Scientist: The target is a DUF6292 domain-containing protein from Streptosporangiaceae.

Its sequence is: MGTPDRTDPRGHVHRADPRGYVQAVAAALAELGLENGGAVPDDRPGGPRRVLVIHFDGGFGTENINFADAEALRLGWDEERGWTLQEVLPGRFRPFRIDYHDLGLGLVPEPSQVAEVVRRALGEDLRLRPGEGPRLRRAADDDPALEAALAPYA

The starting minibinder is: MMTIEEMYEELRELMRRIFKLFRELKENKDLDEDEREELKREIEELINQAFEVIEELKKFEEDDVLNDAAQILRHIKRRVANR

Here is the predicted structure of the unmutated complex.
Amino acid sequence: MGTPDRTDPRGHVHRADPRGYVQAVAAALAELGLENGGAVPDDRPGGPRRVLVIHFDGGFGTENINFADAEALRLGWDEERGWTLQEVLPGRFRPFRIDYHDLGLGLVPEPSQVAEVVRRALGEDLRLRPGEGPRLRRAADDDPALEAALAPYA
Amino acid sequence: MMTIEEMYEELRELMRRIFKLFRELKENKDLDEDEREELKREIEELINQAFEVIEELKKFEEDDVLNDAAQILRHIKRRVANR
């Protein structure tokens, strides 16, 4: 049991794949009757940032009193800001614009909690905060707590 | 020879039509098998047209809305294939 090696290799924090977690949320939504296409990575150019979306099948205005004018609804997960309900609306000179509604639940709330908040928001039982929520972390940060929270769903 | 503005307007109209037809496919319980297949083909043709406009716009624009549109269209295409 000698003197510890002074090399302290950083950077072996294992980054969990969040798809399992986001898919668990998609499944919880479906259990509440909020049909959707499951977790899809947000294929943005070049970034290491983990972002996924869940596209709702029935969110095109006819099943959704609070969002009747939306062209589409989706639920976004972002490793920096957490969950947002995203309203796709007509744009003037763009195909559409997206209005964000913050769930205010942190980065890895229980899937059933996310689904219930969405159900209540769509049912007029809950008003979500407009906009994207606060940045809770930066994607480049080492965050073992986040990785541990995501790992059980992998 | 379409301008960039004209291409965005075309994409907007294509997406509007796709959303409307997909809602009809999902919600109209009176479609027979032939009508259902024709509606699916129409949606798929419009989606192909929208992808062409998106790819052309990407030659000139770095705009997150184009990536969002493509993702939404891939979702609808997958759901149409499964119906």

Colleague: All structures and binding effects here are computed predictions, not measurements.

Scientist: Is binding gained or reduced with F19R, in helix 1?

Colleague: Reduced, by prediction. Binder Phe19 rests against target Glu71 and Ala72, and with arginine the binder has no reliable placement. The site probably prefers a hydrophobic ring, despite the nearby acid.

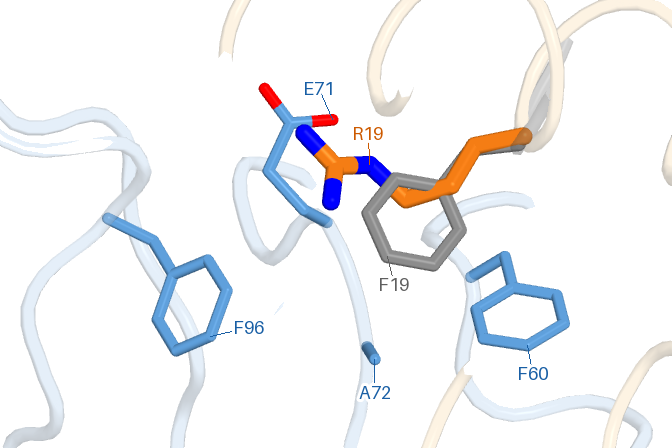
F19R laid onto the earlier pose near target Glu71, Ala72 and Phe96, with the old side chain gray, the new one orange and target residues blue. In every panel, a dashed line is a polar contact in that particular model; the text follows the consensus of the predictions, so the two can differ.

Scientist: I only have budget for variants that improve binding. Does L11K, in helix 1, qualify?

Colleague: It doesn't; predicted binding falls sharply. Binder Leu11 lies against target Pro95, and the lysine variant finds no dependable fit. Putting charge against that nonpolar ring is likely costly.

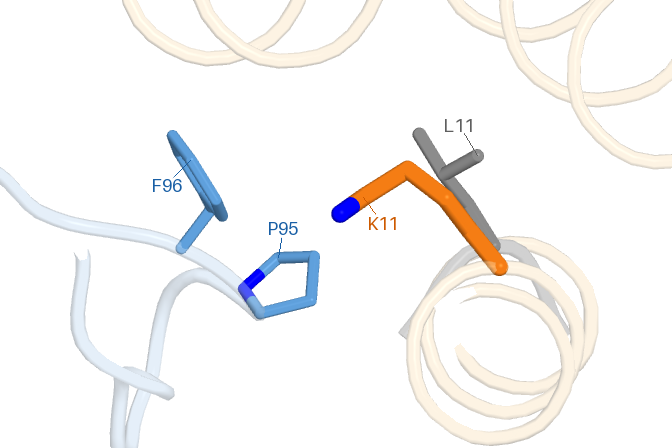
L11K beside target Pro95 and Phe96.

Scientist: Does R12K, next door, improve binding?

Colleague: Yes, greatly, in the model, and it becomes the template. Binder Arg12 contacts target Arg94 and Pro95, while lysine keeps only Pro95. Binder Arg23 gains a salt bridge to target Glu71, and binder Val65 meets target Arg94. The smaller cation may let the interface settle better.

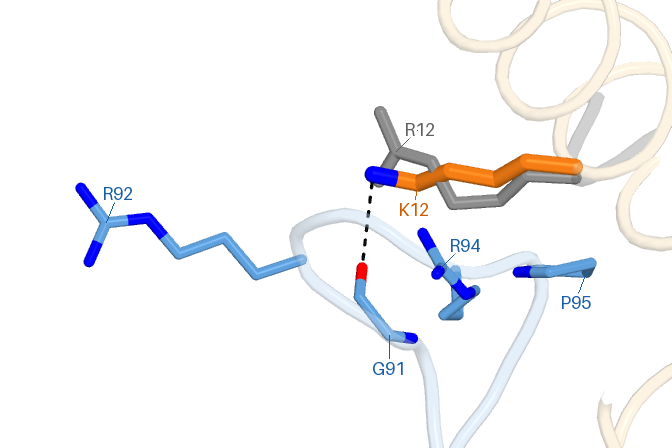
R12K with target Gly91, Arg92, Arg94 and Pro95.

Scientist: Does R83Y, at the C-terminus, bring stronger binding than the template's?

Colleague: No, predicted binding weakens. Binder Arg83 forms a salt bridge with target Glu35, whereas tyrosine has no lasting partner. Binder Arg78 also loses its hydrogen bond to the backbone of target Gly37. Either loss could contribute.

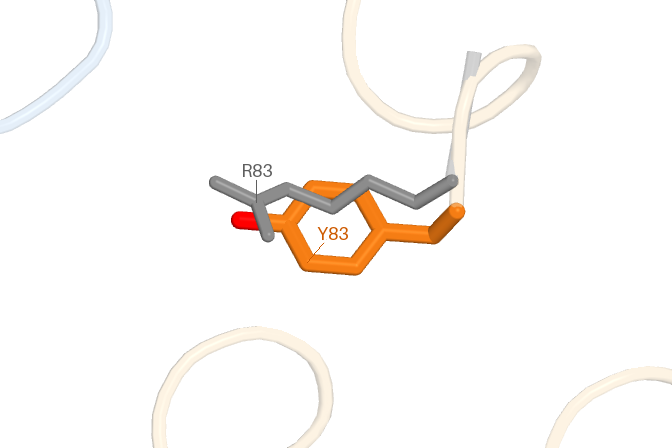
R83Y with the old binder laid onto the new pose and no target residue close enough to draw.

Scientist: Is binding gained or reduced with Q71L, in helix 3?

Colleague: Neither; the prediction is about unchanged, so the template stays. Binder Gln71's hydrogen bond to the backbone of target Pro41 gives way to leucine packing against target Asp42. Gains and losses here and elsewhere seem to cancel.

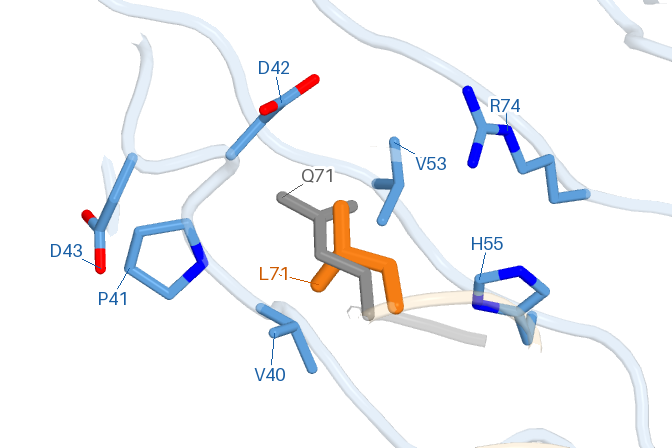
Q71L among target Pro41, Asp42, Val53 and His55.

Scientist: Does I18L, in helix 1, earn a place in my budget?

Colleague: It does; predicted binding goes up, and it joins the template. Neither side chain steadily touches the target, so the effect is presumably indirect. Binder Phe19 gains contact with target Ala72, and binder Arg23 hydrogen-bonds to the backbone of target Glu71, though binder Gln71 releases target Pro41.

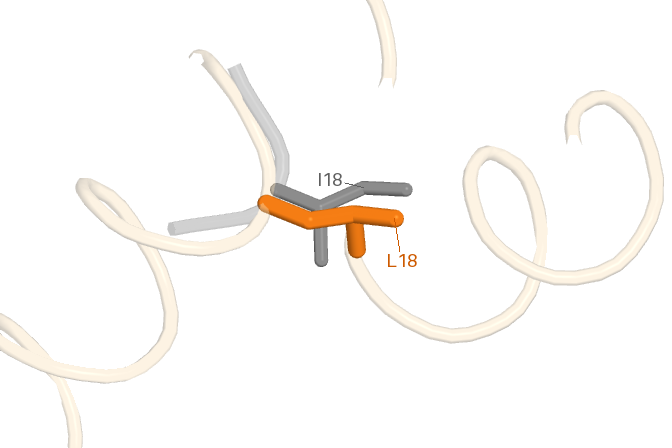
I18L, with no target residue close enough to draw.

Scientist: Does A69S, in helix 3, improve binding?

Colleague: No, it makes modelled binding much worse. Binder Ala69 sits against target Phe96, while serine only grazes that ring and target Pro95, and several contacts elsewhere go. A hydroxyl probably suits this nonpolar patch poorly.

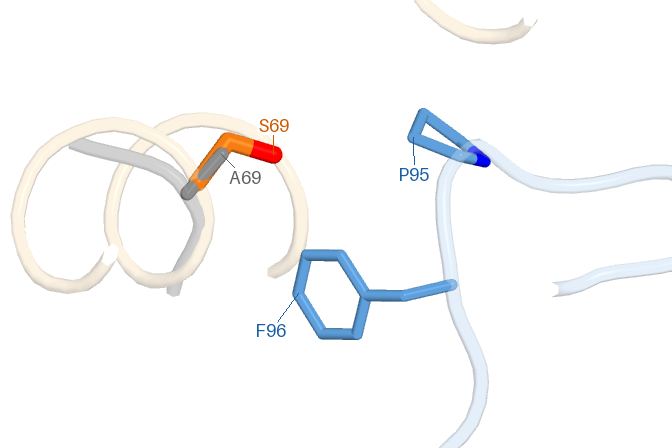
A69S beside target Pro95 and Phe96.

Scientist: Does E27K+D63E+D64I bring stronger binding than the template's?

Colleague: No, predicted binding weakens greatly, with no trustworthy pose. In the template, binder Glu27 in helix 1 hydrogen-bonds to the backbone of target Gly59. Binder Asp63, in a loop, and Asp64, in helix 3, form salt bridges with target Arg94 and Arg44 respectively. Disturbed charge pairing is plausible, but no single mutation can be blamed.

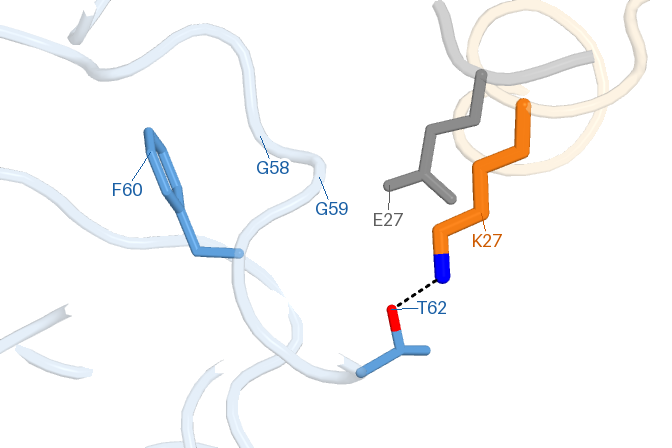
E27K near target Gly58, Gly59 and Phe60.

Scientist: Is binding gained or reduced with Y8L+D64R+I72N?

Colleague: Heavily reduced, the model says, and the binder's placement is uncertain. In the template, binder Tyr8 in helix 1 touches target Pro95, and binder Ile72 in helix 3 covers target Val88 and Phe96. Asparagine is polar for that patch, and binder Arg64 could repel target Arg44, but these effects aren't separated.

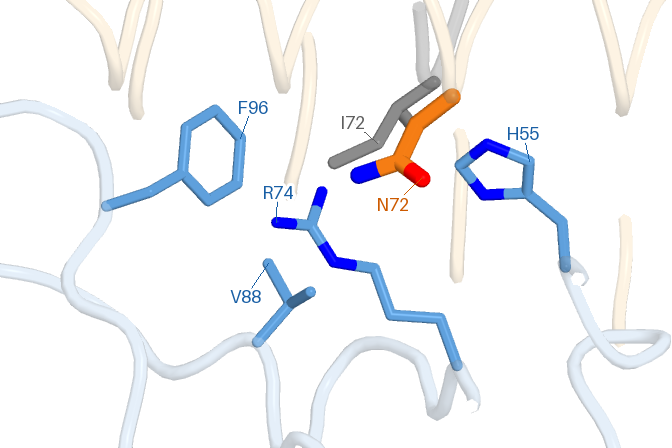
I72N with target His55, Arg74, Val88 and Phe96.

Scientist: Does E9W+L11E+D68Y qualify for my budget?

Colleague: It doesn't; predicted binding drops steeply, and no convincing complex emerges. Binder Glu9 in helix 1 has no regular partner, but L11E puts charge where leucine meets target Pro95. Binder Asp68 in helix 3 bridges target Arg44 and Arg74 with a charge tyrosine lacks. Those two changes are suspects only.

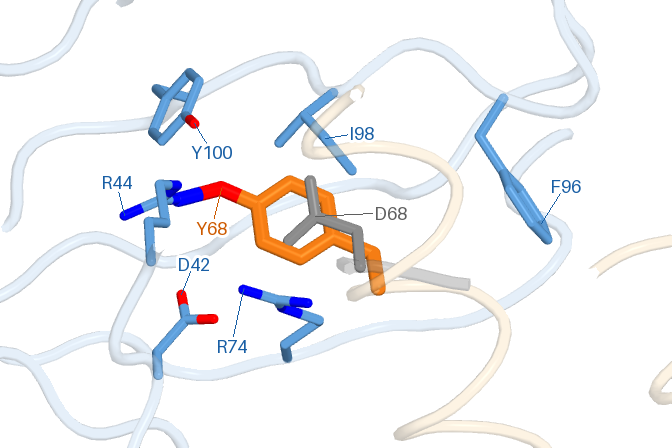
D68Y among target Asp42, Arg44, Arg74 and Phe96.

Scientist: Does K12V+R23Y+D68N improve binding?

Colleague: No, it is predicted to be far worse, with no settled pose. In helix 1, binder Lys12 hydrogen-bonds to the target backbone at Gly91 and Arg92, and binder Arg23 pairs with target Glu71. Neutralizing both along with binder Asp68 probably strips polar anchors, though their shares are unknown.

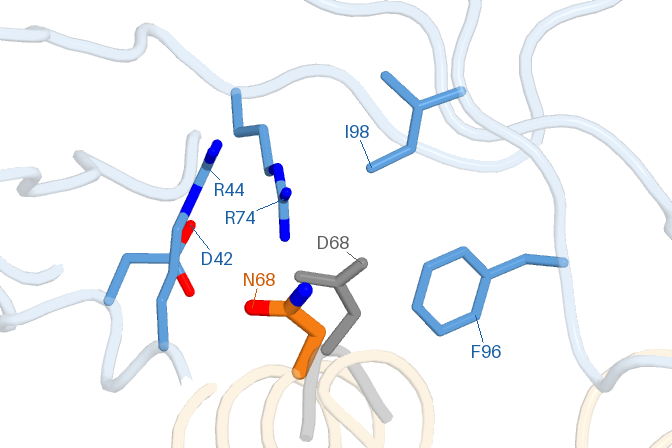
D68N near target Arg44, Arg74, Phe96 and Ile98.

Scientist: Does Y8F+M15I+R78L bind more strongly than the template?

Colleague: No, computed binding weakens. In helix 1, binder Phe8 keeps target Pro95 and adds Arg94, while binder Ile15 meets target Phe96 as methionine does. In helix 3, R78L loses a faint touch on target Gly37. Binder Arg23 also loses its backbone hydrogen bond to target Glu71, but the contacts don't clearly explain the decline.

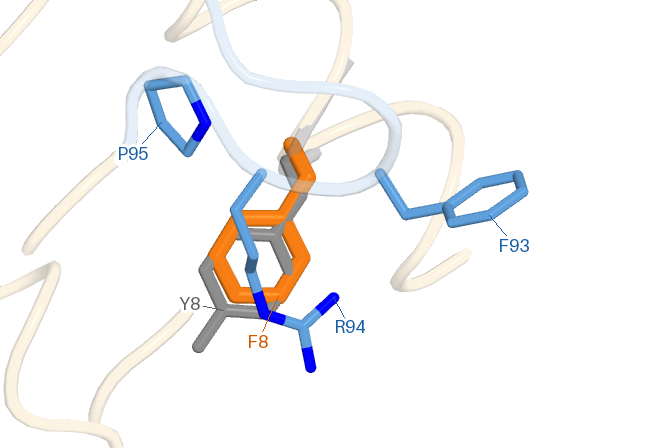
Y8F beside target Phe93, Arg94 and Pro95.

Scientist: Is binding gained or reduced with Q71E?

Colleague: Greatly reduced, by prediction. In this template binder Gln71 hydrogen-bonds to target Asp42, whereas glutamate merely brushes target Pro41, Asp43 and His55. Since uncharged leucine is tolerated here, repulsion from the acidic loop is a likely cause.

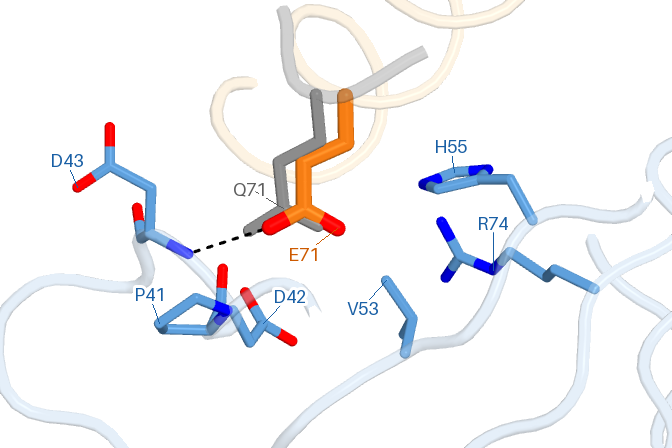
Q71E with target Pro41, Asp42, Asp43 and His55.

Scientist: Is M15F+N67Y+Q71L worth my budget?

Colleague: It is; predicted binding rises, and all three enter the template. Binder Phe15 reaches target Pro95 as well as Phe96. In helix 3, binder Tyr67 leans on target Arg44 and Pro45, which asparagine hardly reaches. Binder Leu71 trades a hydrogen bond for packing against target Asp42 and Val53. Broader packing may explain the gain, but none gets sole credit, and Q71L alone is neutral on an earlier template.

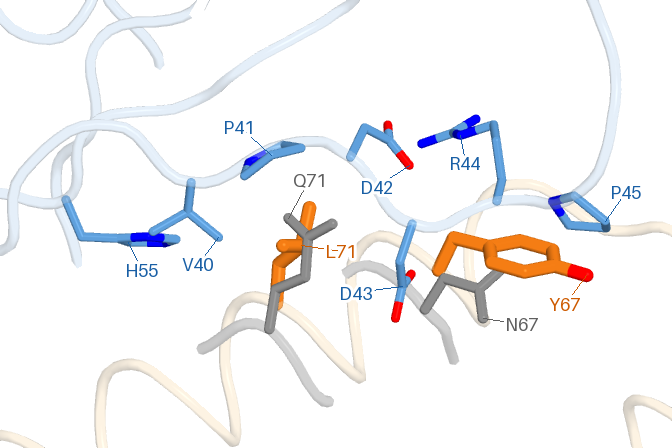
Q71L and N67Y near target Asp42, Arg44, Pro45 and His55.

Scientist: Does Y67R improve binding?

Colleague: No, it makes predicted binding worse. Binder Arg67 gains a salt bridge to target Asp42, but loses tyrosine's contact with target Pro45 and brings positive charge near target Arg44. Binder Asp68 also loses its bridge to that arginine. The costs apparently outweigh the new pairing.

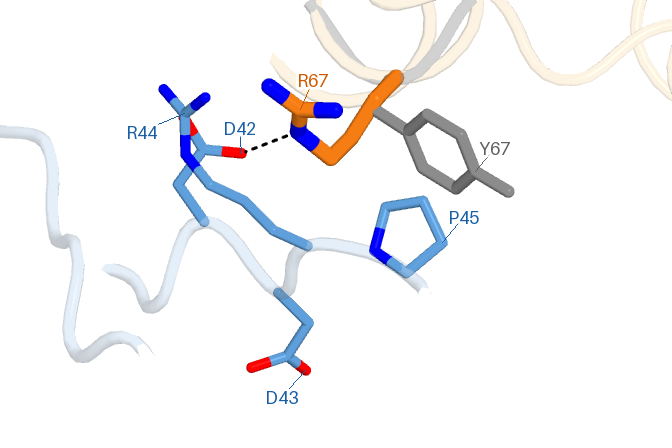
Y67R beside target Asp42, Arg44 and Pro45.

Scientist: Does K26V+A69S+R83Y bring stronger binding than the template's?

Colleague: No, modelled binding weakens. K26V, in helix 1, swaps a glancing contact with target Glu71 for one with target Phe60. Binder Ser69 keeps alanine's contact with target Phe96, and binder position 83 has no steady partner either way. The contacts explain little, though A69S and R83Y each fare badly alone on earlier templates.

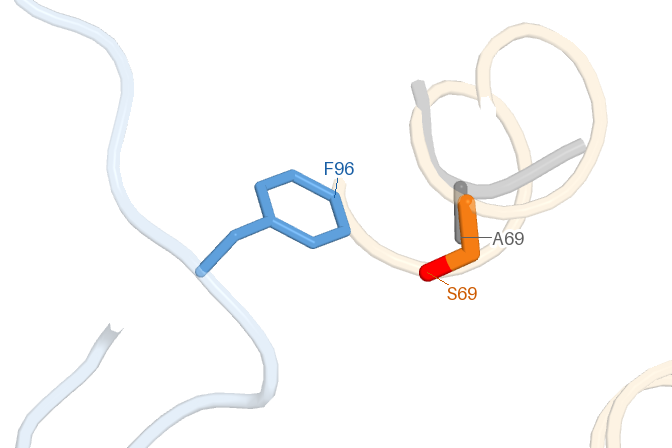
A69S beside target Phe96.

Scientist: Which design is best overall?

Colleague: The one carrying R12K+M15F+I18L+N67Y+Q71L, predicted to bind far better than the start, with a confidently modelled interface.

Its sequence is: MMTIEEMYEELKELFRRLFKLFRELKENKDLDEDEREELKREIEELINQAFEVIEELKKFEEDDVLYDAALILRHIKRRVANR

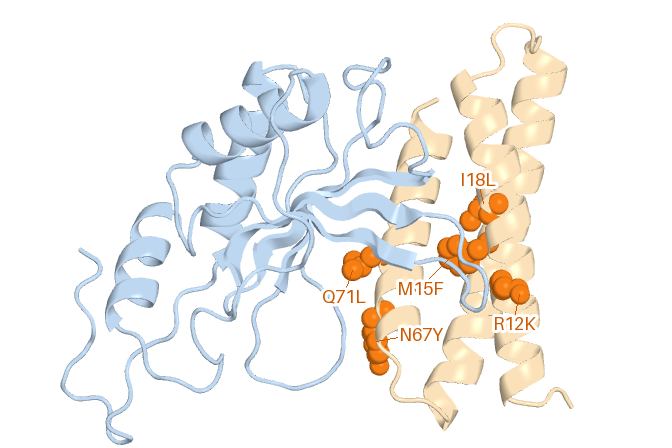
The whole final complex, with the target pale blue, the binder pale orange and side chains that differ from the start as orange spheres.

Scientist: What does this target want from a binder?

Colleague: The predictions favor nonpolar cover for target Pro95, Phe96 and Val88, supplied by binder Leu11, Phe15, Phe19, Val65, Ala69 and Ile72. Around that they favor complementary charges: binder Asp63 for target Arg94, binder Asp64 and Asp68 for target Arg44, binder Asp68 also for target Arg74, and binder Arg23 for target Glu71. Those pairings are changed only in combined variants, so their individual worth is uncertain.

On the binder, lysine is preferred to arginine at 12 and leucine to isoleucine at 18, while Phe15, Tyr67 and Leu71 are favored as a set. The predictions argue against charge at binder positions 11 and 19, serine at 69, an acid at 71, tyrosine at 83, and arginine at 67, even though it adds a salt bridge.